Client: The target is a colicin D immunity protein domain-containing protein from Aneurinibacillus.

Target sequence: MNEEMKKLIQKYLNNEIDIESFSYDFPSLVYDWKHDDVPEEIVDAVGDISEACCNYEPNDDIRAEDEMYLNEKQVRKITEEKYNLILNLGKK

Starting nanobody, numbered sequentially: QVQLQESGGGLVQAGGSLRLSCAASGSTSRIFEMGWYRQAPGKLRELVAAIRIHGRTDYADSVKGRFTISRDNAKNTVYLQMNSLKAEDTAVYYCNAVTFEGAYATDYWGQGTQVTVSS

This is the structural model for those sequences.
Amino acid sequence: MNEEMKKLIQKYLNNEIDIESFSYDFPSLVYDWKHDDVPEEIVDAVGDISEACCNYEPNDDIRAEDEMYLNEKQVRKITEEKYNLILNLGKK
Amino acid sequence: QVQLQESGGGLVQAGGSLRLSCAASGSTSRIFEMGWYRQAPGKLRELVAAIRIHGRTDYADSVKGRFTISRDNAKNTVYLQMNSLKAEDTAVYYCNAVTFEGAYATDYWGQGTQVTVSS
């Protein structure tokens, strides 16, 4: 993933930005991201974070309509897990 | 698959108003963003307005203060309220939806609706 994506994830996990900002901005970075030459395992992990952002739904009534919708805690957990996976893949 | 149906275009005098609608159907749960683009003859298609699933909006500078995008979550429908229309707003207006599958984005487009602003 590129440096801008890394910085945005770090800001979110460090509570420098909230879920509303992160869930809005991260998918936009992925939309513009050129990843043809990136290992598929990294692309998949970044995609999982982006999908979690896209499925974030703060309204409890709307979120209850479909199990694919996520609350803030679930988005944070996925982001942490996938970011750590990306960092470990880079050490190989 | 997402299908988009625009409506509300037509002929209007300068200074007038129109409201465009775009209804989405199909696999709508993966829609991240919906919006409106326009294309005038001999010009490139340009962003007019976009709205994300969490309600944040983006507008072209040329339409700020005159156009408003809004969303009806219950109907998977977006609207473009166009006020104070000018001749330069004359174009075919296209509805767009962006979906994500992993890190891969897919754009869907409507057929377009003509907006013509007469002086």
């Amino acid at each position: 993933m590129n440096e801008e994506m890394k910085k945005l994830i770090q800001k979110y996990l460090n509570n420098e930005i909230d879920i509303e900002s992160f869930s809005y901005d991260f998918p936009s970075l992925v939309y513009d991201w050129k990843h043809d030459d990136v290992p598929e395992e990294i692309v998949d992990a970044v995609g999982d974070i982006s999908e979690a952002c896209c499925n974030y739904e703060p309204n409890d009534d709307i979120r209850a309509e479909d199990e694919m919708y996520l609350n803030e805690k679930q988005v944070r957990k996925i982001t942490e897990e996938k970011y750590n996976l990306i960092l470990n893949l880079g050490k190989k | 698959q997402v299908q988009l149906q625009e409506s509300g275009g037509g002929l209007v005098q300068a200074g007038g108003s129109l409201r465009l609608s775009c209804a989405a159907s199909g696999s709508t749960s993966r829609i991240f963003e919906m919006g409106w683009y326009r294309q005038a003859p001999g010009k490139l298609r340009e962003l007019v307005a976009a709205i994300r699933i969490h309600g944040r909006t983006d507008y072209a500078d040329s339409v700020k203060g005159r156009f408003t995008i809004s969303r009806d979550n219950a109907k998977n429908t977006v609207y473009l309220q166009m006020n104070s229309l000018k001749a330069e707003d004359t174009a075919v207006y296209y509805c767009n939806a962006v979906t994500f599958e992993g890190a891969y984005a897919t754009d869907y487009w409507g057929q377009g609706t003509q907006v013509t602003v007469s002086s």

Consultant: Every structure and outcome here comes from computer prediction, with nothing measured in an assay.

Client: Do A103L and Y104T together leave predicted binding unchanged?

Consultant: No, it drops sharply. In CDR3, Ala103 rests against target Trp33 and His35 and hydrogen-bonds to His35 through its backbone, while Tyr104 also contacts His35. The variant cannot be placed reliably. Leucine may crowd the site, or the lost ring may matter.

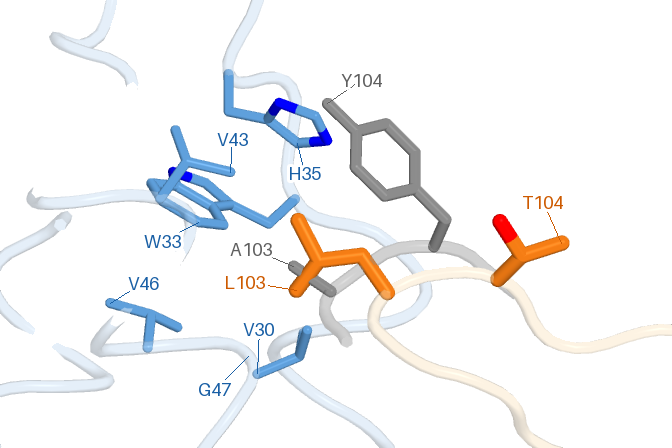
A103L and Y104T near target Trp33 and His35, with old side chains gray, new ones orange and target residues blue. Throughout, dashed lines are the polar contacts of just the one model drawn; the text counts only contacts that most of the models share.

Client: Could I53H tighten the modelled hold?

Consultant: No, it stays similar, so the starting design remains the template. In CDR2, Ile53 contacts target Cys54. Histidine adds hydrogen bonds to the target's Cys54 and Tyr56 backbone, but binder His54 loses Tyr56, perhaps cancelling the gain.

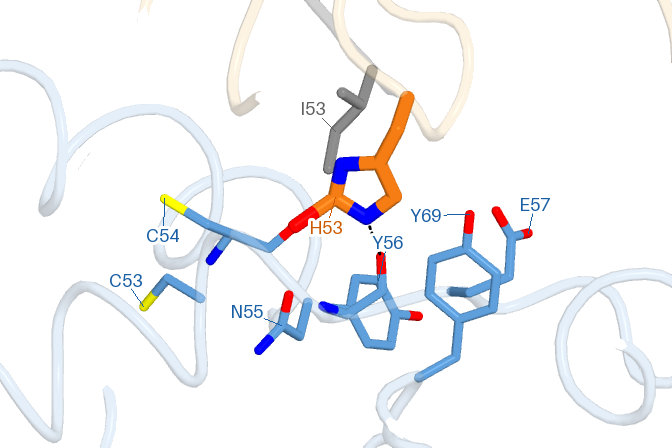
I53H with target Cys54, Asn55, Tyr56 and Tyr69.

Client: Suppose we introduce E101S and A105P. What happens?

Consultant: Predicted binding improves, and this becomes the template. In CDR3, Glu101 has no stable contact, whereas serine grazes target Glu51. Pro105 lies against target Tyr31, as alanine does. Binder Arg30 gains bonds to target Cys54, Tyr56 and Glu57, though Arg52 leaves target Tyr24. Less charge repulsion or a stiffer loop could be responsible.

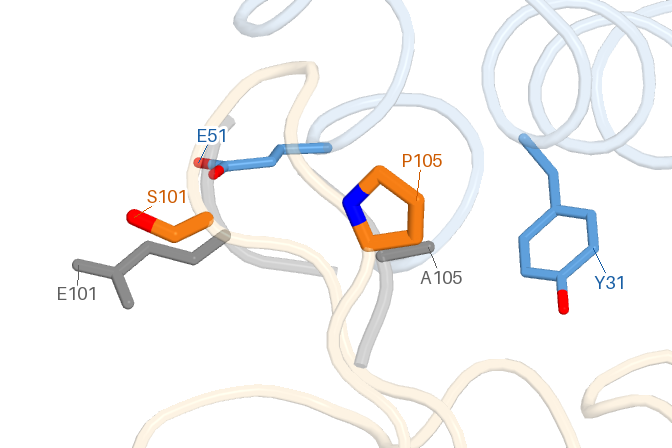
E101S and A105P with target Glu51 and Tyr31.

Client: Where does G102D fall: stronger, weaker or no change?

Consultant: Much weaker in the prediction. The backbone of CDR3's Gly102 hydrogen-bonds to target Glu51, and with aspartate no dependable binding arrangement emerges. The likely trouble is added bulk and negative charge beside that glutamate.

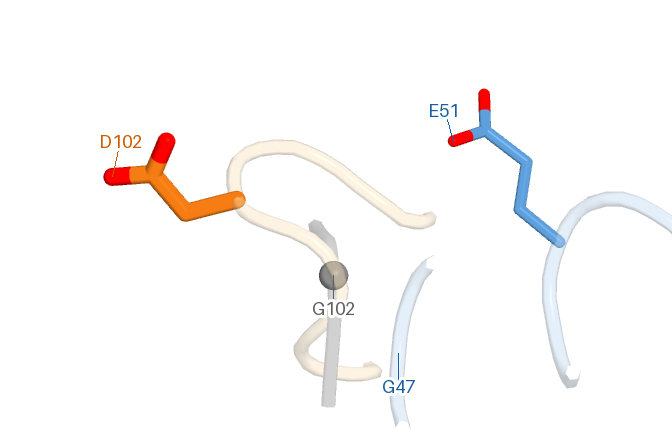
G102D with target Gly47 and Glu51.

Client: Does R52P gain or lose affinity against the template?

Consultant: It gains a great deal of predicted affinity and becomes the template. In CDR2, Arg52's hydrogen bond to target Ser28 gives way to proline lying against target Tyr24. Binder Phe32 also reaches Tyr24, and Phe100 regains target Cys54. A compact, rigid residue probably seats this aromatic patch better.

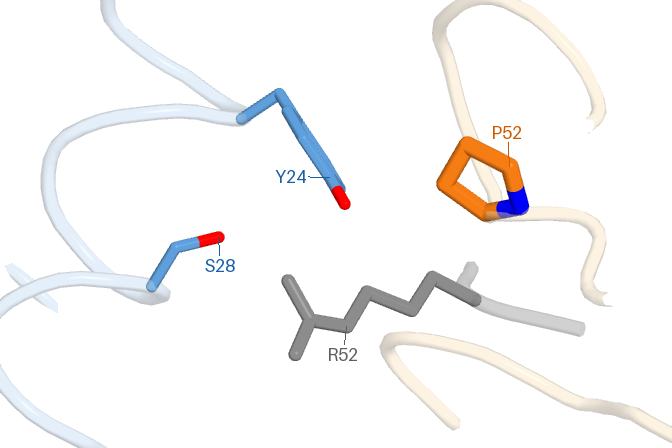
R52P with target Tyr24 and Ser28.

Client: Does H54I leave binding unchanged?

Consultant: Yes, essentially unchanged in the model, so the template stands. This CDR2 histidine contacts target Tyr56 and hydrogen-bonds to its backbone. Isoleucine trades the bond for wider packing against target Glu20, Tyr56 and Pro58, apparently an even exchange.

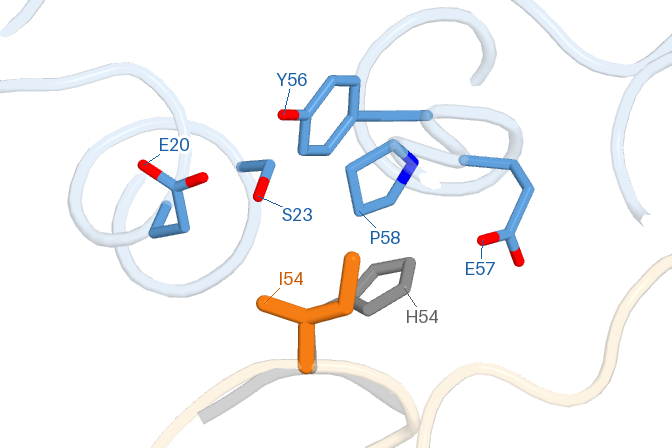
H54I with target Glu20, Tyr56 and Pro58.

Client: Could I53R give a tighter hold?

Consultant: No, the predicted hold is similar, and the template stays. Ile53 now only brushes target Cys54. Arginine bonds to the target's Cys54 and Tyr56 backbone, forms a salt bridge with Glu57 and leans on Tyr69. But binder Arg30 loses its contacts with the last three, so one arginine largely replaces another.

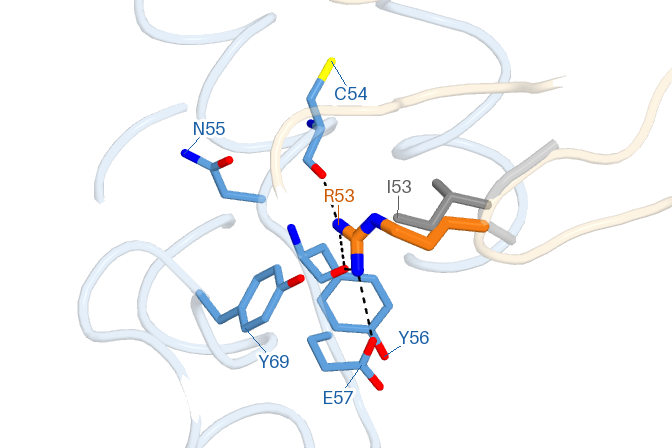
I53R with target Cys54, Tyr56, Glu57 and Tyr69.

Client: What would R30N do?

Consultant: It is expected to weaken binding. In the template, CDR1's Arg30 still engages target Tyr56, Glu57 and Tyr69. Short, neutral asparagine only skims target Cys54 and Asn55, suggesting that this loop favors a long, positive side chain.

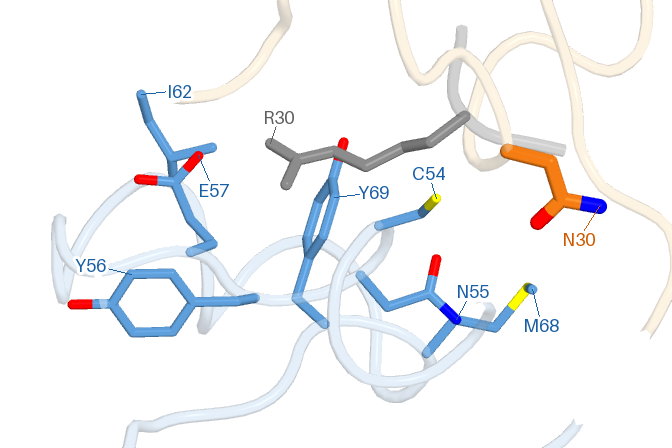
R30N with target Cys54, Asn55, Tyr56, Glu57 and Tyr69.

Client: How would you class T28W with F32R?

Consultant: As a far weaker predicted binder. In CDR1, Thr28 grazes target Met68, and tryptophan finds no lasting partner. Phe32 sits against target Tyr24, Pro27 and Cys54; arginine loses Tyr24 while hydrogen-bonding to target Ser28. Charge on this nonpolar patch may be costly, though the edits are not separated.

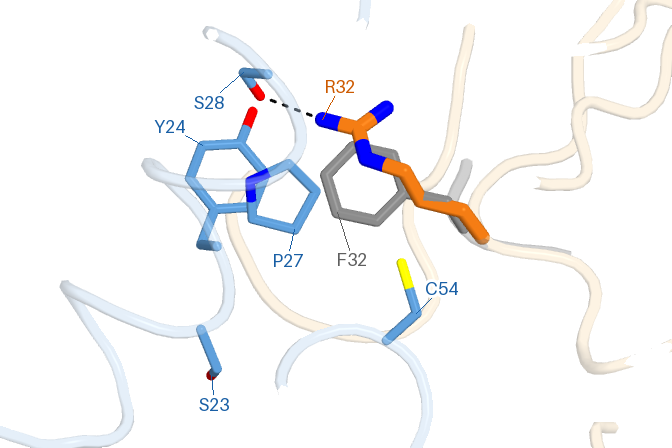
F32R with target Tyr24, Pro27, Ser28 and Cys54.

Client: Is affinity gained or lost with F100Y?

Consultant: Much is lost, by prediction. CDR3's Phe100 nestles among target Pro27, Val30, Tyr31 and Cys54. Tyrosine hydrogen-bonds to the Pro27 backbone but loses Tyr31, and binder Arg30 swaps its usual partners for target Glu51. Accommodating the hydroxyl seems to shift the interface.

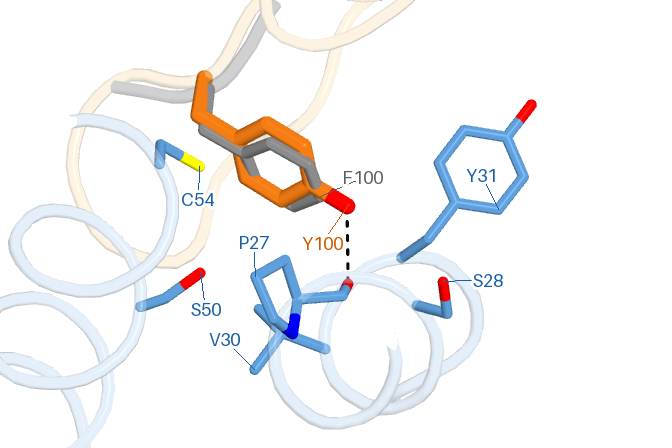
F100Y with target Pro27, Val30, Tyr31 and Cys54.

Client: Is binding the same with G102P and A103K?

Consultant: No, predicted binding falls steeply, and the model finds no trustworthy fit. Proline lacks the backbone NH with which Gly102 can bond to target Glu51, and lysine puts a long, charged chain where alanine meets target Trp33 and His35. Either could be disruptive.

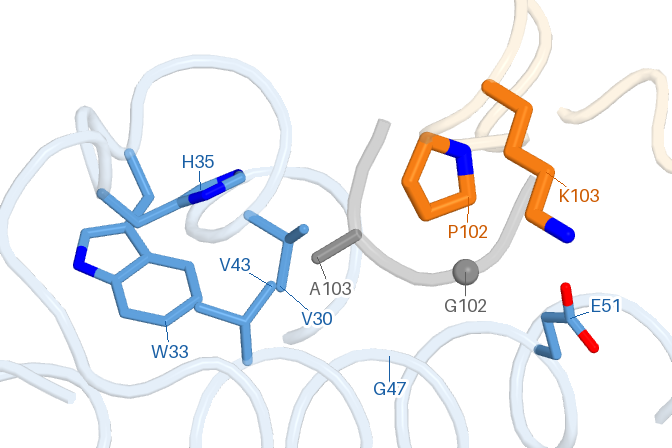
G102P and A103K laid onto the template's pose, with target Trp33, His35 and Glu51.

Client: Could I53R and H54I together tighten the hold?

Consultant: Yes, the modelled hold is tighter, making this the template. Arg53 again takes over from binder Arg30 at target Tyr56, Glu57 and Tyr69, while Ile54 lies against target Tyr56 and Pro58. Neither edit helps alone. Perhaps arginine covers the backbone bond that histidine gives up, leaving isoleucine's packing as a net gain.

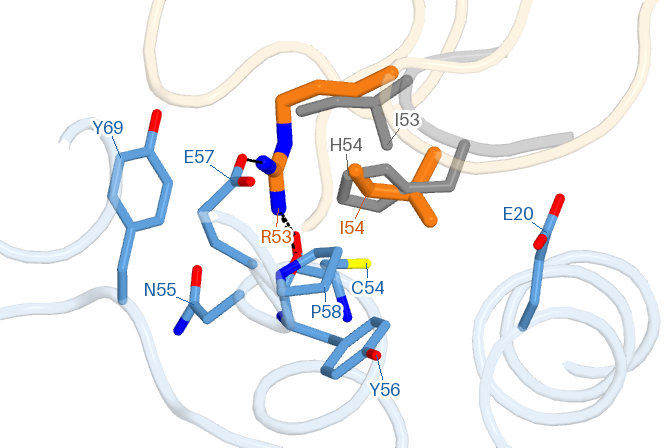
I53R and H54I with target Cys54, Tyr56, Glu57, Pro58 and Tyr69.

Client: Suppose S29W and G102H go in. What follows?

Consultant: Binding is predicted to weaken greatly. CDR1's Ser29 only brushes the target, while tryptophan rests on target Met68. His102 keeps glycine's bond to target Glu51 and adds target Gly47 and Asp48, but binder Tyr104 loses target Val43. Bulk at 102 may displace CDR3, although tryptophan could share the blame.

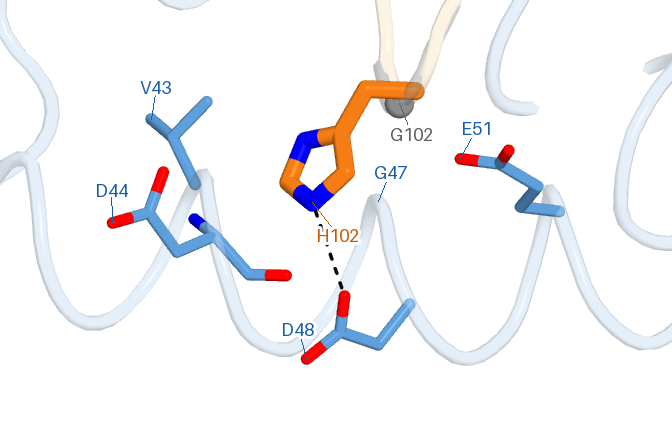
G102H with target Val43, Gly47, Asp48 and Glu51.

Client: Is G55L stronger, weaker or no different?

Consultant: Far weaker, as computed. CDR2's Gly55 just grazes target Glu20, and leucine makes no consistent contact. The contacts do not explain this; the loop may need a backbone shape that glycine adopts easily.

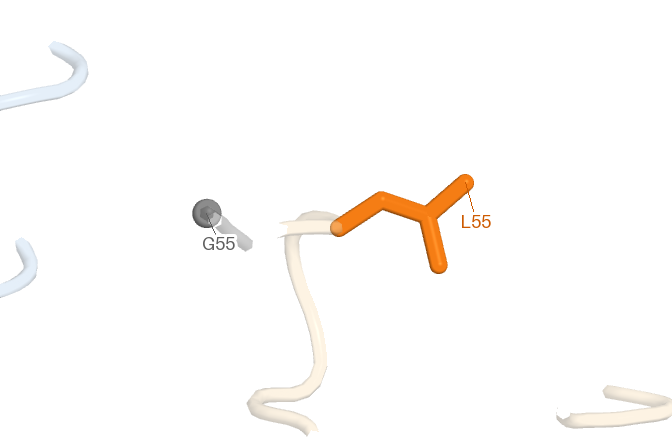
G55L with the old binder laid onto the new pose and no target residue close enough to draw.

Client: Do E33Y and F100M gain or lose affinity?

Consultant: They lose predicted affinity. CDR1's Glu33 hydrogen-bonds to and rests against target Tyr24, which tyrosine hardly reaches. Met100 keeps phenylalanine's partners but is more flexible. Either change could outweigh the new contacts that binder Arg56 and Asp58 make with Tyr24.

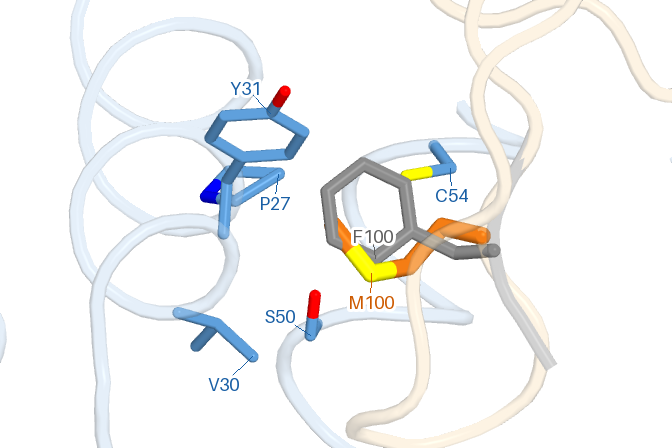
F100M with target Pro27, Val30, Tyr31 and Cys54.

Client: Does P105R leave binding as it is?

Consultant: No, predicted binding drops markedly. Arginine still meets target Tyr31, but nearby binder residues come away: Val98 from Tyr31, Phe100 from target Val30, and Ala103 from target Trp33. A long side chain probably unsettles CDR3 where proline or alanine fits.

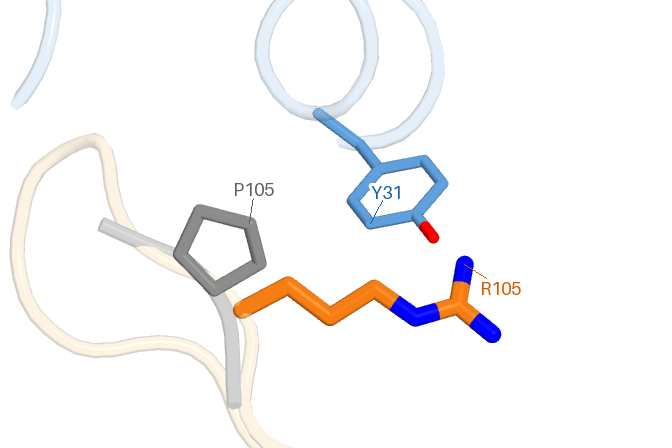
P105R with target Tyr31.

Client: Which design is best overall?

Consultant: The one carrying R52P, I53R, H54I, E101S and A105P. It is predicted to bind far better than the start, with a confidently modelled interface.

Its sequence: QVQLQESGGGLVQAGGSLRLSCAASGSTSRIFEMGWYRQAPGKLRELVAAIPRIGRTDYADSVKGRFTISRDNAKNTVYLQMNSLKAEDTAVYYCNAVTFSGAYPTDYWGQGTQVTVSS

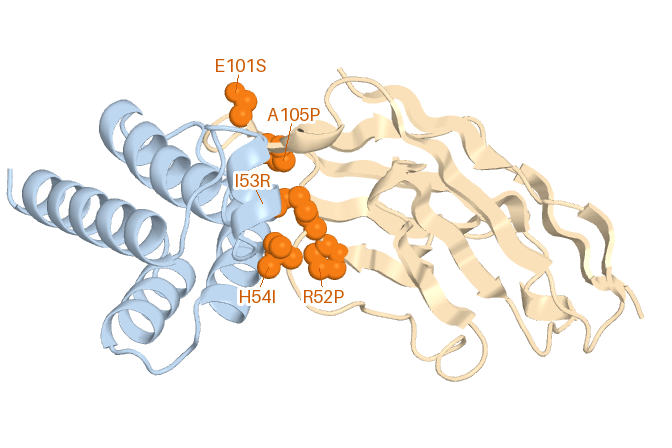
The final complex, with the target pale blue, the binder pale orange and changed side chains as orange spheres.

Client: What does this target want from a binder?

Consultant: The predictions favor a nonpolar core, with binder Phe32 and Phe100 over target Pro27 and Cys54. Target Tyr24 suits compact Pro52 alongside Glu33, and target Tyr31 suits Val98, a small residue such as Pro105, and a hydrogen bond from Asp107.

At the target's Tyr56 and Glu57 loop, they favor an arginine, best placed at binder position 53 with hydrophobic Ile54 beside it. They also favor keeping binder Gly55 and Gly102, along with Ala103 and Tyr104 against target His35, though those last two change only in paired edits.

They disfavor a hydroxyl on the ring at binder position 100, bulk at 55, 102 or 105, and probably charge at 32. A new hydrogen bond counts for little in these models if it costs the surrounding fit.